The target is a DUF6883 domain-containing protein from bacteria: MKIPNANKAVIDSEKLHNYILSPVHPVGRFKAAFFKKLGYSTNNWKVLEQDLRNQILSQNVNEVKLTRYGRKFIIKGFLRGPPKKTVQIVTVWAIIKGENIPRFITAYPGE
The starting binder is a nanobody, numbered here sequentially along the chain: EVQLVESGGGLVQAGGSLRLSCVASGIDSTLIHMAWYRQPPGNERDWVATIFRRKISYADSVKGRFTVSRDNAKNTLYLQMNSLEPEDTATYYCWDEGDDIWGQGTLVTVSS

Predicted starting complex, target first:
């Protein structure tokens, strides 16, 4: 199963720039270090956004969980970064109750 | 439903110790990316510590005194607080990054 309305997904630019890719965020910097090895930094955050849309949202959903806010979708997929290095990542997306559009929540390394 | 419940707070004299627990319900036992924060009275919420998989980091103000640990079988994150100081007085919260949820907090008061 693919995530519903993948082509309309919302990926918050401040979450990518200020959290996921931020080397100074006290919580997010662990993710920033991982993504740096794939060639992503705050300088090219838009490339990560496009790669998440084009490579991850096209893959099958691995899990769907009910939450108090709606549905959470887990996509374990392969991501190829700018230096052509490919790794498995886990991405988390949500569709809020009463909406039909996925929103990017977070990502982290796969096994 | 995902819920976090903190416990273990209380009144302690300076130099004392407390162990906080954060029990997660409705979450798979991964506990991959979680954090402890604290909110001193009248102040904003401050970061205390992060656990991401097997990696742990601490705020400079607590490094060497506080220790995070995790028991995945019990879905519980712990914060061991030693050598407590009056400035450690705060409401302590756990946060689950994957679900973006907070617990209700547990109050720690350190008297001089």
């Amino acid at each position: 199963m693919k995530i519903p309305n993948a082509n309309k997904a919302v990926i918050d630019s401040e979450k990518l720039h200020n959290y996921i890719l931020s080397p100074v965020h006290p919580v997010g910097r662990f993710k920033a270090a991982f993504f740096k090895k794939l060639g992503y930094s705050t300088n090219n955050w838009k490339v990560l956004e496009q790669d998440l849309r084009n490579q991850i949202l096209s893959q099958n959903v691995n899990e769907v969980k009910l939450t108090r806010y709606g549905r959470k979708f887990i996509i374990k997929g392969f991501l190829r970064g700018p230096p052509k290095k490919t790794v498995q990542i886990v991405t988390v997306w949500a569709i809020i109750k009463g909406e039909n559009i996925p929103r990017f929540i977070t990502a982290y390394p796969g096994e | 439903e995902v819920q976090l419940v903190e416990s273990g707070g209380g009144l302690v004299q300076a130099g004392g110790s407390l162990r906080l627990s954060c029990v997660a319900s409705g979450i798979d036992s991964t506990l991959i990316h979680m954090a402890w924060y604290r909110q001193p009275p009248g102040n904003e919420r401050d970061w205390v510590a992060t656990i991401f998989r097997r990696k742990i980091s601490y705020a400079d103000s607590v490094k060497g005194r506080f220790t995070v640990s995790r028991d995945n079988a019990k879905n519980t994150l712990y914060l061991q607080m030693n050598s407590l100081e009056p400035e450690d007085t705060a409401t302590y919260y756990c946060w689950d990054e994957g679900d973006d949820i907070w617990g209700q907090g547990t109050l720690v008061t350190v008297s001089s």

Every structure and every binding effect described below is a computational prediction, not a measurement.

## T50->V, W95->I and I101->L

The first candidate carries three mutations. In CDR2, T50 makes a side-chain H-bond to the backbone of the target's P26 and packs against V27 and F30. In CDR3, W95 rests on the target's V27, while I101 only grazes Y69.

The predicted effect is strongly negative, so the baseline stays as it was. The model finds no dependable placement for V50, I95 or L101. One likely factor is that valine cannot make threonine's side-chain H-bond, though the three changes cannot be separated.

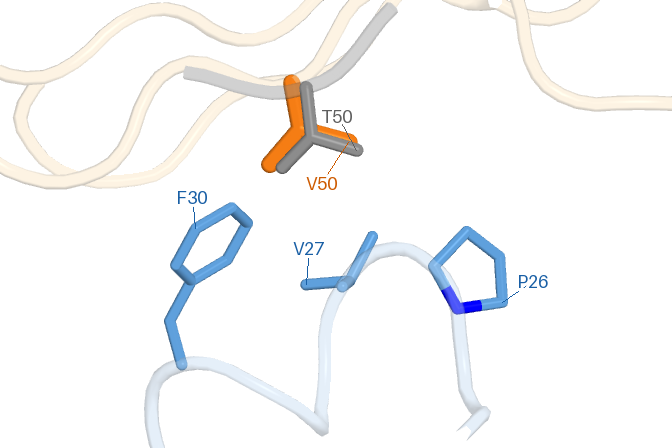
Close-up of T50->V with the target's P26, V27 and F30; the old side chain is gray, the new one orange and the target's residues blue. Throughout, dashed lines are the polar contacts of just the one model drawn; a bond that most other predictions lack is treated as absent in the text.

## G98->V

This candidate has a single mutation in CDR3. G98 lies close to the target's K72, V92, I105 and T106 without making firm contact with any of them.

The candidate comes out ahead in the prediction, and V98 joins the baseline. The new side chain packs against the target's Y108. Glycine has no side chain to offer, so the likely gain is a small hydrophobic surface set against an aromatic ring.

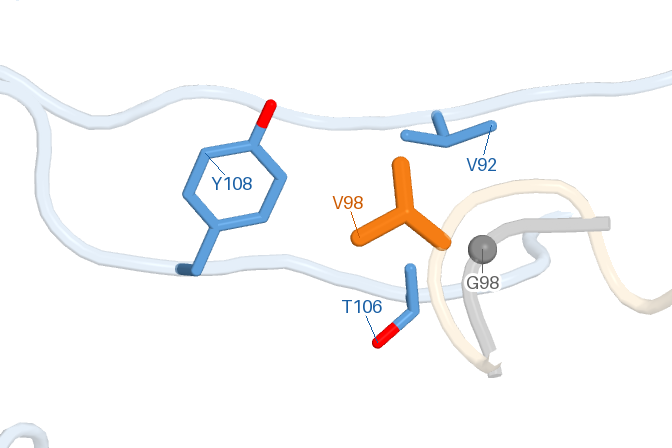
Close-up of G98->V with the target's V92, T106 and Y108.

## R53->Q, K55->F and S57->L

All three mutations fall in CDR2. R53 forms a salt bridge with the target's E111 and an H-bond to the backbone of P109. K55 packs on F30, and S57 packs on F30 while H-bonding to R29.

Together they are predicted to weaken binding, and the baseline is unchanged. Q53 hardly meets P109, F55 still covers F30, and L57 packs on R29 and F30 without the H-bond. H33 gains an H-bond to the target's K31, but that does not rescue the candidate. Losing the charge pair with E111 probably contributes.

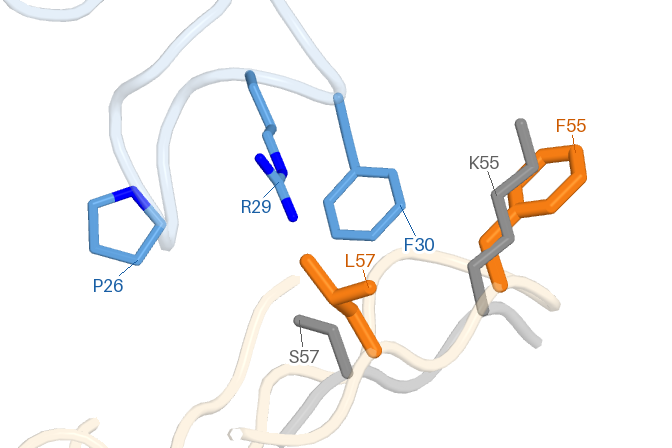
Close-up of S57->L and K55->F with the target's P26, R29 and F30.

## H33->W and D100->W

Two tryptophans enter here. In CDR1, H33 H-bonds to the backbone of the target's V27 and packs on V27 and K31. In CDR3, D100 sits near K72 and I105 with little real contact.

This pair is expected to enhance affinity, and both mutations are carried forward. W33 packs on the target's V27, F30, K31 and Y108, and W100 on K15, Y19 and I105. W47 also reaches R29, although T50 loses its contacts with P26, V27 and F30. Broader aromatic contact is a reasonable explanation, but the pair does not show which tryptophan matters.

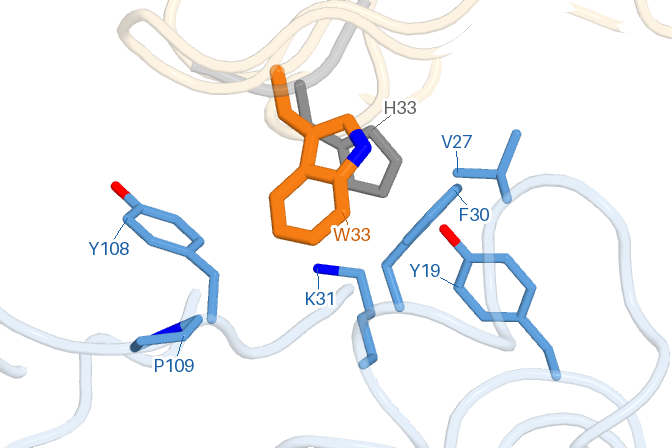
Close-up of H33->W with the target's Y19, V27, F30, K31, Y108 and P109.

## D28->S, W33->G and A35->P

These mutations are all in CDR1. D28 packs on the target's K65 and H-bonds to it through its own backbone. W33 covers V27, F30, K31 and Y108, and A35 lightly touches V27.

The candidate falls far behind in the prediction, so the baseline holds. None of the three new residues has a trustworthy position in the model. Replacing W33 with glycine removes a large aromatic surface, which may account for part of the drop.

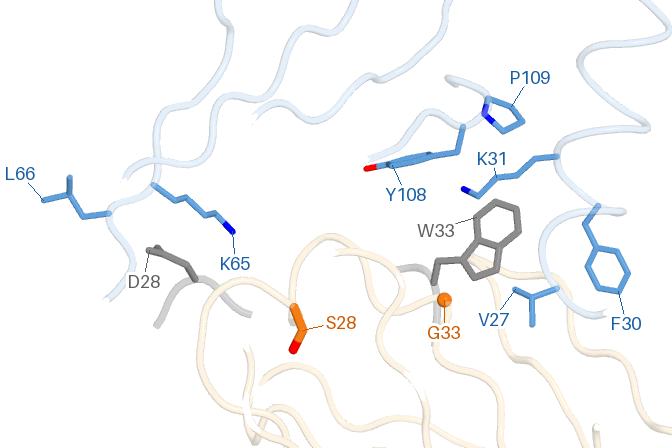
Close-up of W33->G and D28->S with the target's V27, F30, K31, K65, L66, Y108 and P109.

## S57->E

One CDR2 mutation is tested alone. In the current baseline, S57 packs on the target's F30 and no longer H-bonds to R29.

The mutation is predicted to weaken binding severely, and it is not kept. E57 still packs on F30, and no salt bridge to the nearby R29 appears. The listed contacts do not explain so large a loss.

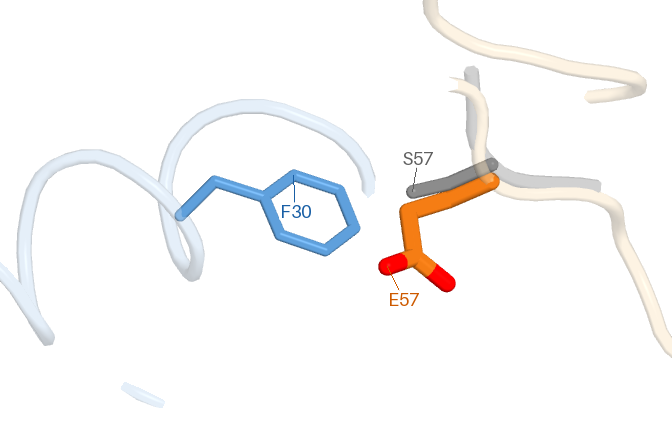
Close-up of S57->E with the target's F30.

## I32->Q, F52->I and D99->G

This candidate changes all three CDRs. I32 packs on the target's Y108, F52 packs on Y108 and P109, and D99 forms a salt bridge with K72.

The predicted effect is strongly negative; the baseline remains. The model cannot place any of the replacements reliably. Glycine has no charge with which to answer K72, a plausible part of the problem, but the shares of the other two mutations are unknown.

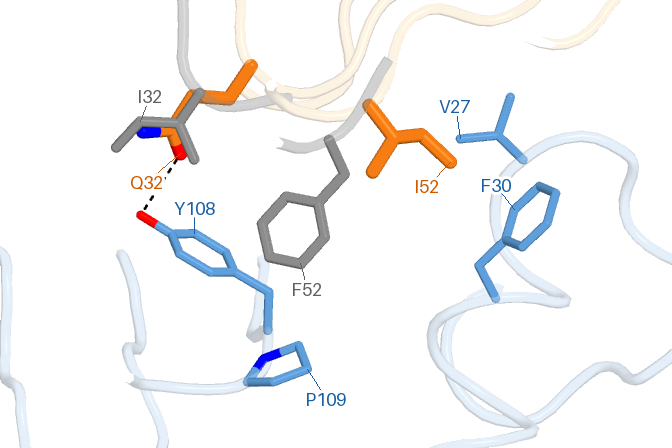
Close-up of F52->I and I32->Q with the target's V27, F30, Y108 and P109.

## T30->S

T30, in CDR1, makes only light contact with the target's K65. The mutation trims a single methyl group.

Small as it is, the change is expected to reduce affinity greatly, and T30 stays. S30 has no lasting contact with the target. Farther away, E97 no longer packs on K31, V98 on Y108, or W100 on I105. These losses fit the poor result, but the contacts do not show why so modest a swap would cause them.

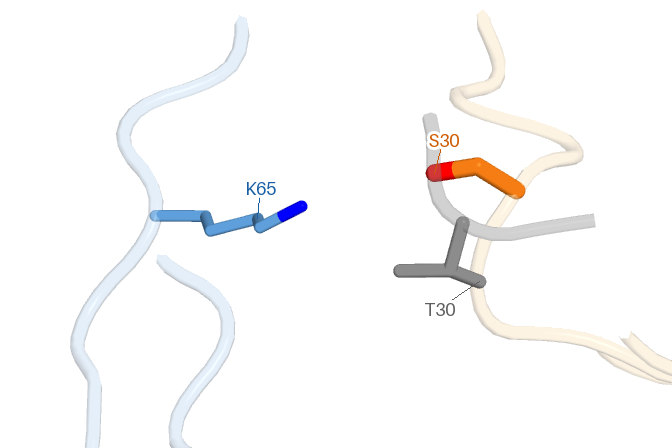
Close-up of T30->S with the target's K65.

## F52->L, W95->F and V98->L

Three hydrophobic residues are exchanged for other hydrophobic ones. F52 packs on the target's Y108 and P109, W95 on Y19 and V27, and V98 on Y108.

The candidate comes out far behind in the prediction, leaving the baseline alone. No reliable arrangement emerges for L52, F95 or L98. Hydrophobic character alone is apparently not enough here, and differences in size and shape may matter, though the trial cannot say at which position.

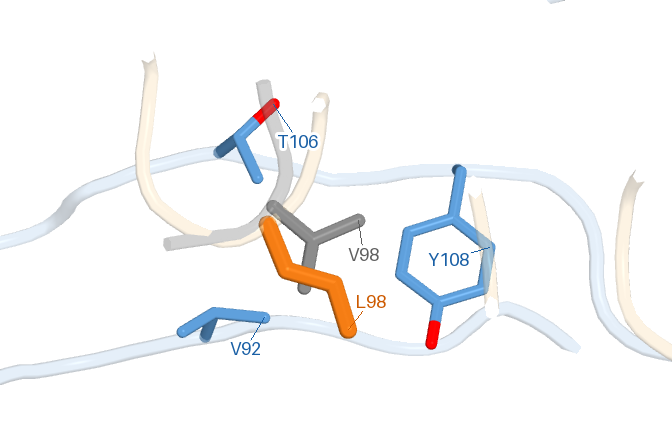
Close-up of V98->L with the target's V92, T106 and Y108.

## V98->S and W100->D

Both CDR3 mutations replace hydrophobic residues with polar ones, and the second restores the original aspartate. V98 packs on the target's Y108, while W100 packs on K15, Y19 and I105.

The pair is predicted to weaken binding, and neither change is adopted. S98 gains an H-bond to K72, but D100 has no stable contact. W95 also loses Y19 and V27, and E97 no longer packs on K31. The lost hydrophobic contact probably outweighs the new H-bond.

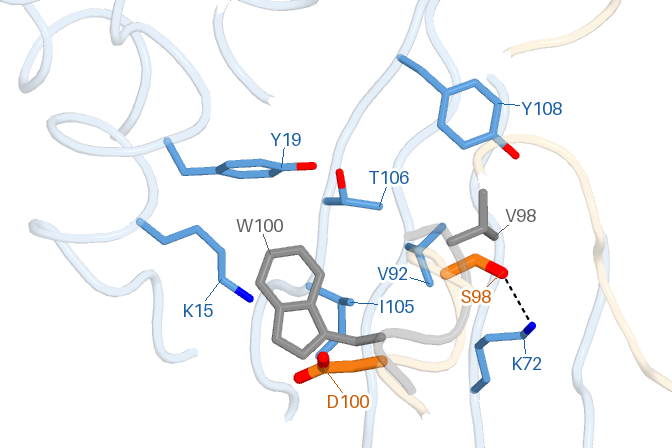
Close-up of V98->S and W100->D with the target's K15, Y19, K72, V92, I105, T106 and Y108.

## D28->S, W33->H and E97->D

One of these mutations returns position 33 to its original histidine. D28 contacts the target's K65, and W33 packs on V27, F30, K31 and Y108. E97 H-bonds to Y19 and T106, packs on both and on K31, and forms a salt bridge with K31.

This candidate comes out ahead in the prediction, so S28, H33 and D97 all enter the baseline. H33 again H-bonds to the backbone of V27 and to K31, and packs on both. D97 keeps its H-bonds and salt bridge, while S28 only brushes K65. T50 recovers its H-bond to the backbone of P26, although W47 loses R29 and F52 loses Y108. The restored polar contacts may help, but the credit cannot be divided.

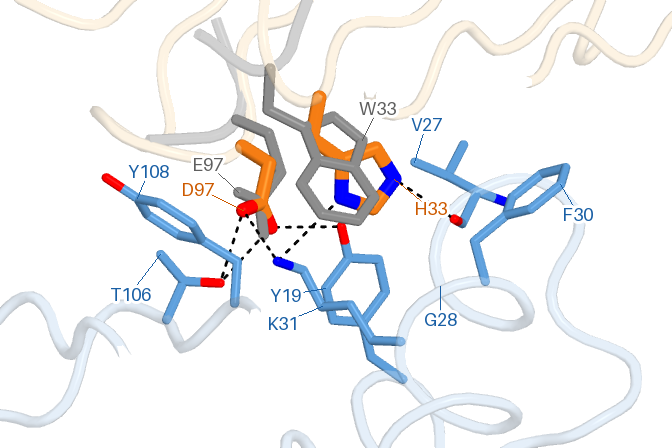
Close-up of E97->D and W33->H with the target's Y19, V27, G28, F30, K31, T106 and Y108.

## T50->I and V98->Y

T50 H-bonds to the backbone of the target's P26 and packs on V27 and F30. V98 packs on Y108.

The predicted effect is strongly negative, and the baseline does not change. I50 keeps its packing but loses the H-bond. Y98 H-bonds to K65 and packs on K72, I74, V92 and Y108, yet D97 gives up packing on Y19 and W100 on I105. The bulkier tyrosine may win its own contacts at its neighbors' expense.

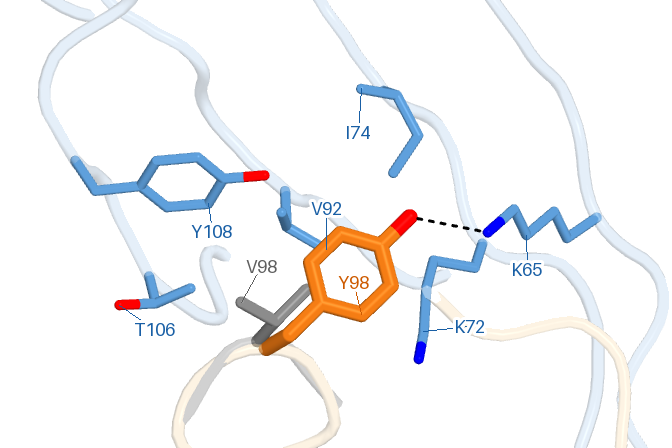
Close-up of V98->Y with the target's K65, K72, I74, V92, T106 and Y108.

## S57->V and D99->N

S57 once more H-bonds to the target's R29 and packs on F30. D99 forms a salt bridge with K72.

Together the mutations are expected to reduce affinity by a wide margin, so both original residues stay. V57 keeps only F30, and N99 reaches K72 through a backbone H-bond. R53, D97 and W100 pick up some packing, while H33 loses its H-bond to K31. Asparagine is neutral, so the missing charge pair with K72 is a likely contributor.

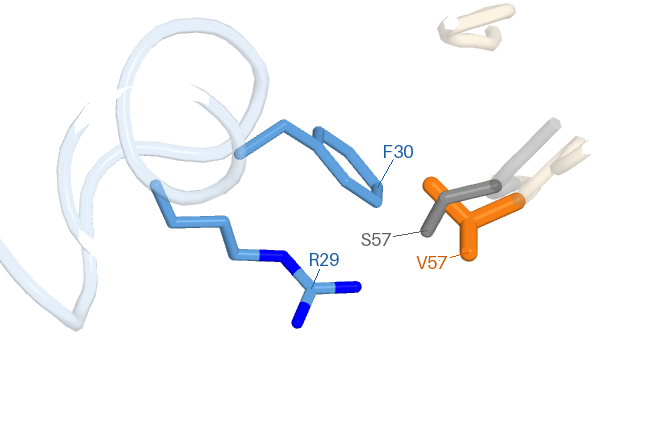
Close-up of S57->V with the target's R29 and F30.

## R53->Y and W100->F

R53 holds a salt bridge with the target's E111. W100 packs on K15, Y19 and I105.

This candidate lands far behind the baseline in the prediction and is dropped. Y53 packs on P109 and H-bonds to its backbone, but cannot pair with E111's charge. F100 contacts Y19, I105 and T106 but not K15. Losing the salt bridge may explain part of the result; the smaller ring's share is unclear.

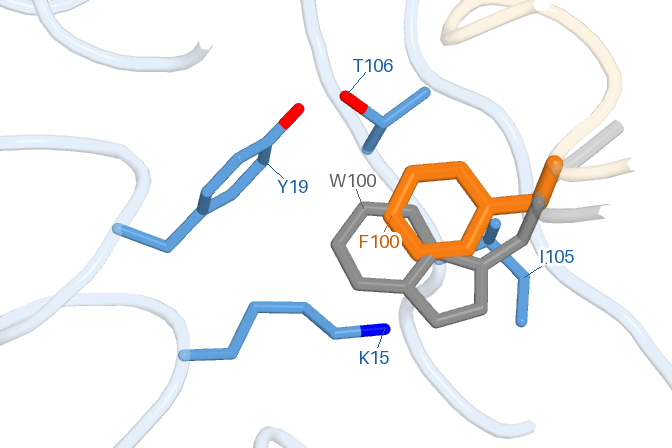
Close-up of W100->F with the target's K15, Y19, I105 and T106.

## S28->Y, S57->P and V98->A

S28 barely meets the target's K65. S57 H-bonds to R29 and packs on F30, and V98 packs on Y108.

The combination is predicted to weaken binding, and the baseline stands. Y28 packs on K65, K72 and I74, with a backbone H-bond to K72. P57 retains F30 but not the H-bond to R29, and A98 makes only faint contacts. Alanine's smaller hydrophobic surface may be one reason, despite the additions around Y28.

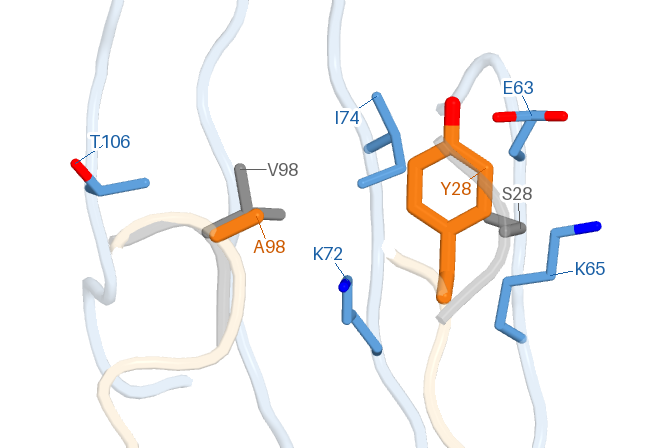
Close-up of S28->Y and V98->A with the target's E63, K65, K72, I74 and T106, the old binder laid onto the new pose.

## T50->L

This mutation tests position 50 alone. T50 combines a side-chain H-bond to the backbone of the target's P26 with packing on V27 and F30.

Leucine comes out behind in the prediction, so threonine stays. L50 still packs on V27 and F30, and W47 and F52 gain contacts with V27 and K31. What disappears is the H-bond to P26, the likeliest reason for the loss.

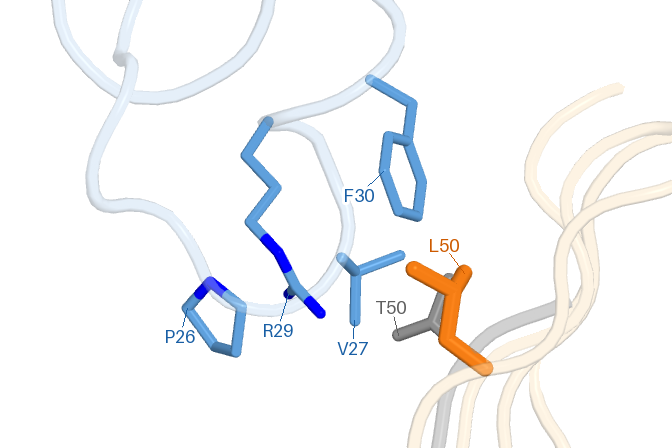
Close-up of T50->L with the target's P26, V27, R29 and F30.

## H33->W, V98->Y and W100->V

H33 H-bonds to the backbone of the target's V27 and to K31, packing on both. V98 packs on Y108, and W100 on K15, Y19 and I105.

The predicted effect is strongly negative, and none of the mutations is kept. The binder shifts on the target. W33 packs on F30, K31, Y108 and P109, Y98 on K65, I74 and V92, and V100 on I105 and T106. Y37 gains H-bonds to the backbone of P26 and V27, while T50 loses its own to P26. The changed sizes of these side chains may favor the shift.

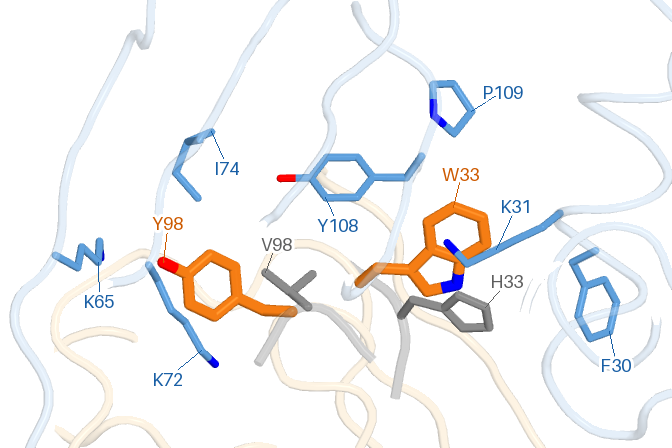
Close-up of V98->Y and H33->W with the target's F30, K31, K65, K72, I74, Y108 and P109.

## R53->Y, D97->K and D99->Q

Three charged residues change. R53 pairs with the target's E111, D97 with K31, and D99 with K72. D97 also H-bonds to Y19 and T106.

This candidate is expected to reduce affinity greatly, leaving the baseline in place. The model gives no dependable position for the new side chains. All three charge pairs are removed, and K97 would bring a positive charge toward the positive K31, a likely source of repulsion.

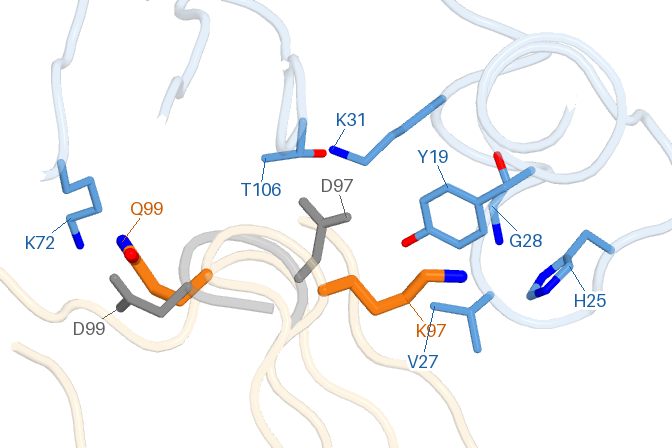
Close-up of D97->K and D99->Q with the target's Y19, H25, V27, G28, K31, K72 and T106, the variant laid onto the earlier design's pose.

## K55->L

K55, in CDR2, packs on the target's F30. This single mutation replaces a long, charged side chain with a hydrophobic one.

The prediction shows essentially no change, and K55 is retained. L55 packs on F30 as well, which suggests that lysine's charge adds little at this spot.

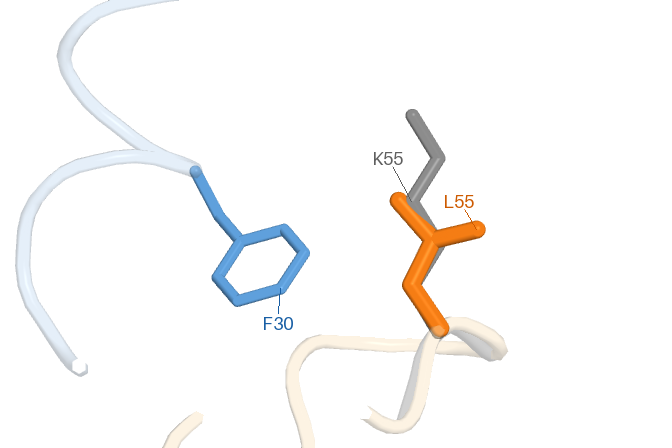
Close-up of K55->L with the target's F30.

## The final design

The overall best is the baseline set by D28->S, W33->H and E97->D. Relative to the start it carries D28->S, E97->D, G98->V and D100->W, and it is predicted to bind far more strongly: EVQLVESGGGLVQAGGSLRLSCVASGISSTLIHMAWYRQPPGNERDWVATIFRRKISYADSVKGRFTVSRDNAKNTLYLQMNSLEPEDTATYYCWDDVDWIWGQGTLVTVSS

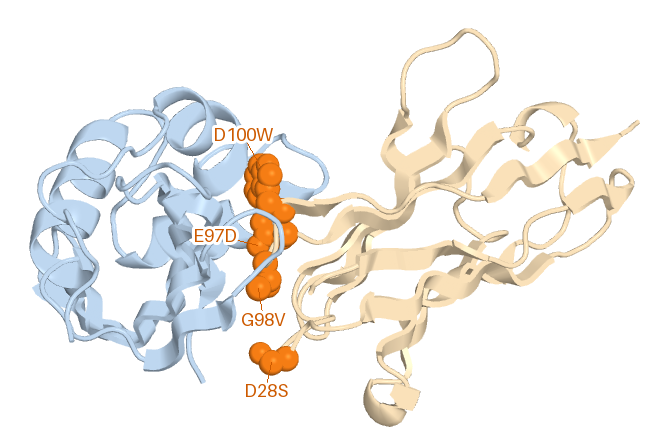
The whole final complex, with the target pale blue, the binder pale orange and the side chains that differ from the start shown as orange spheres.

## What this target wants from a binder

The predictions favor a CDR3 that mixes acids with well-fitted hydrophobic residues. Positions 97 and 99 face the target's K31 and K72, and acids suit them; every candidate that removes either acid falls behind, though always alongside other changes. At 98, valine beats glycine on its own. Serine, alanine, leucine and tyrosine all appear in losing combinations, so a modest hydrophobic residue looks safest. Tryptophan is favored at 100, against K15, Y19 and I105, though its benefit is never isolated.

In CDR2, position 50 wants threonine's side-chain H-bond as well as packing; leucine alone does worse. Arginine at 53 suits E111, and serine at 57 is the safest choice seen, with glutamate alone much worse. Position 55 accepts lysine or leucine against F30.

In CDR1, histidine at 33 fits the best design, but its comparison with tryptophan is never clean. T30 is worth keeping, even though the contacts do not explain why. Position 28 remains unsettled.

The main things to avoid are uncharged or positive replacements for the acids facing K31 and K72, loss of the arginine facing E111, and bulk added merely to collect more contacts.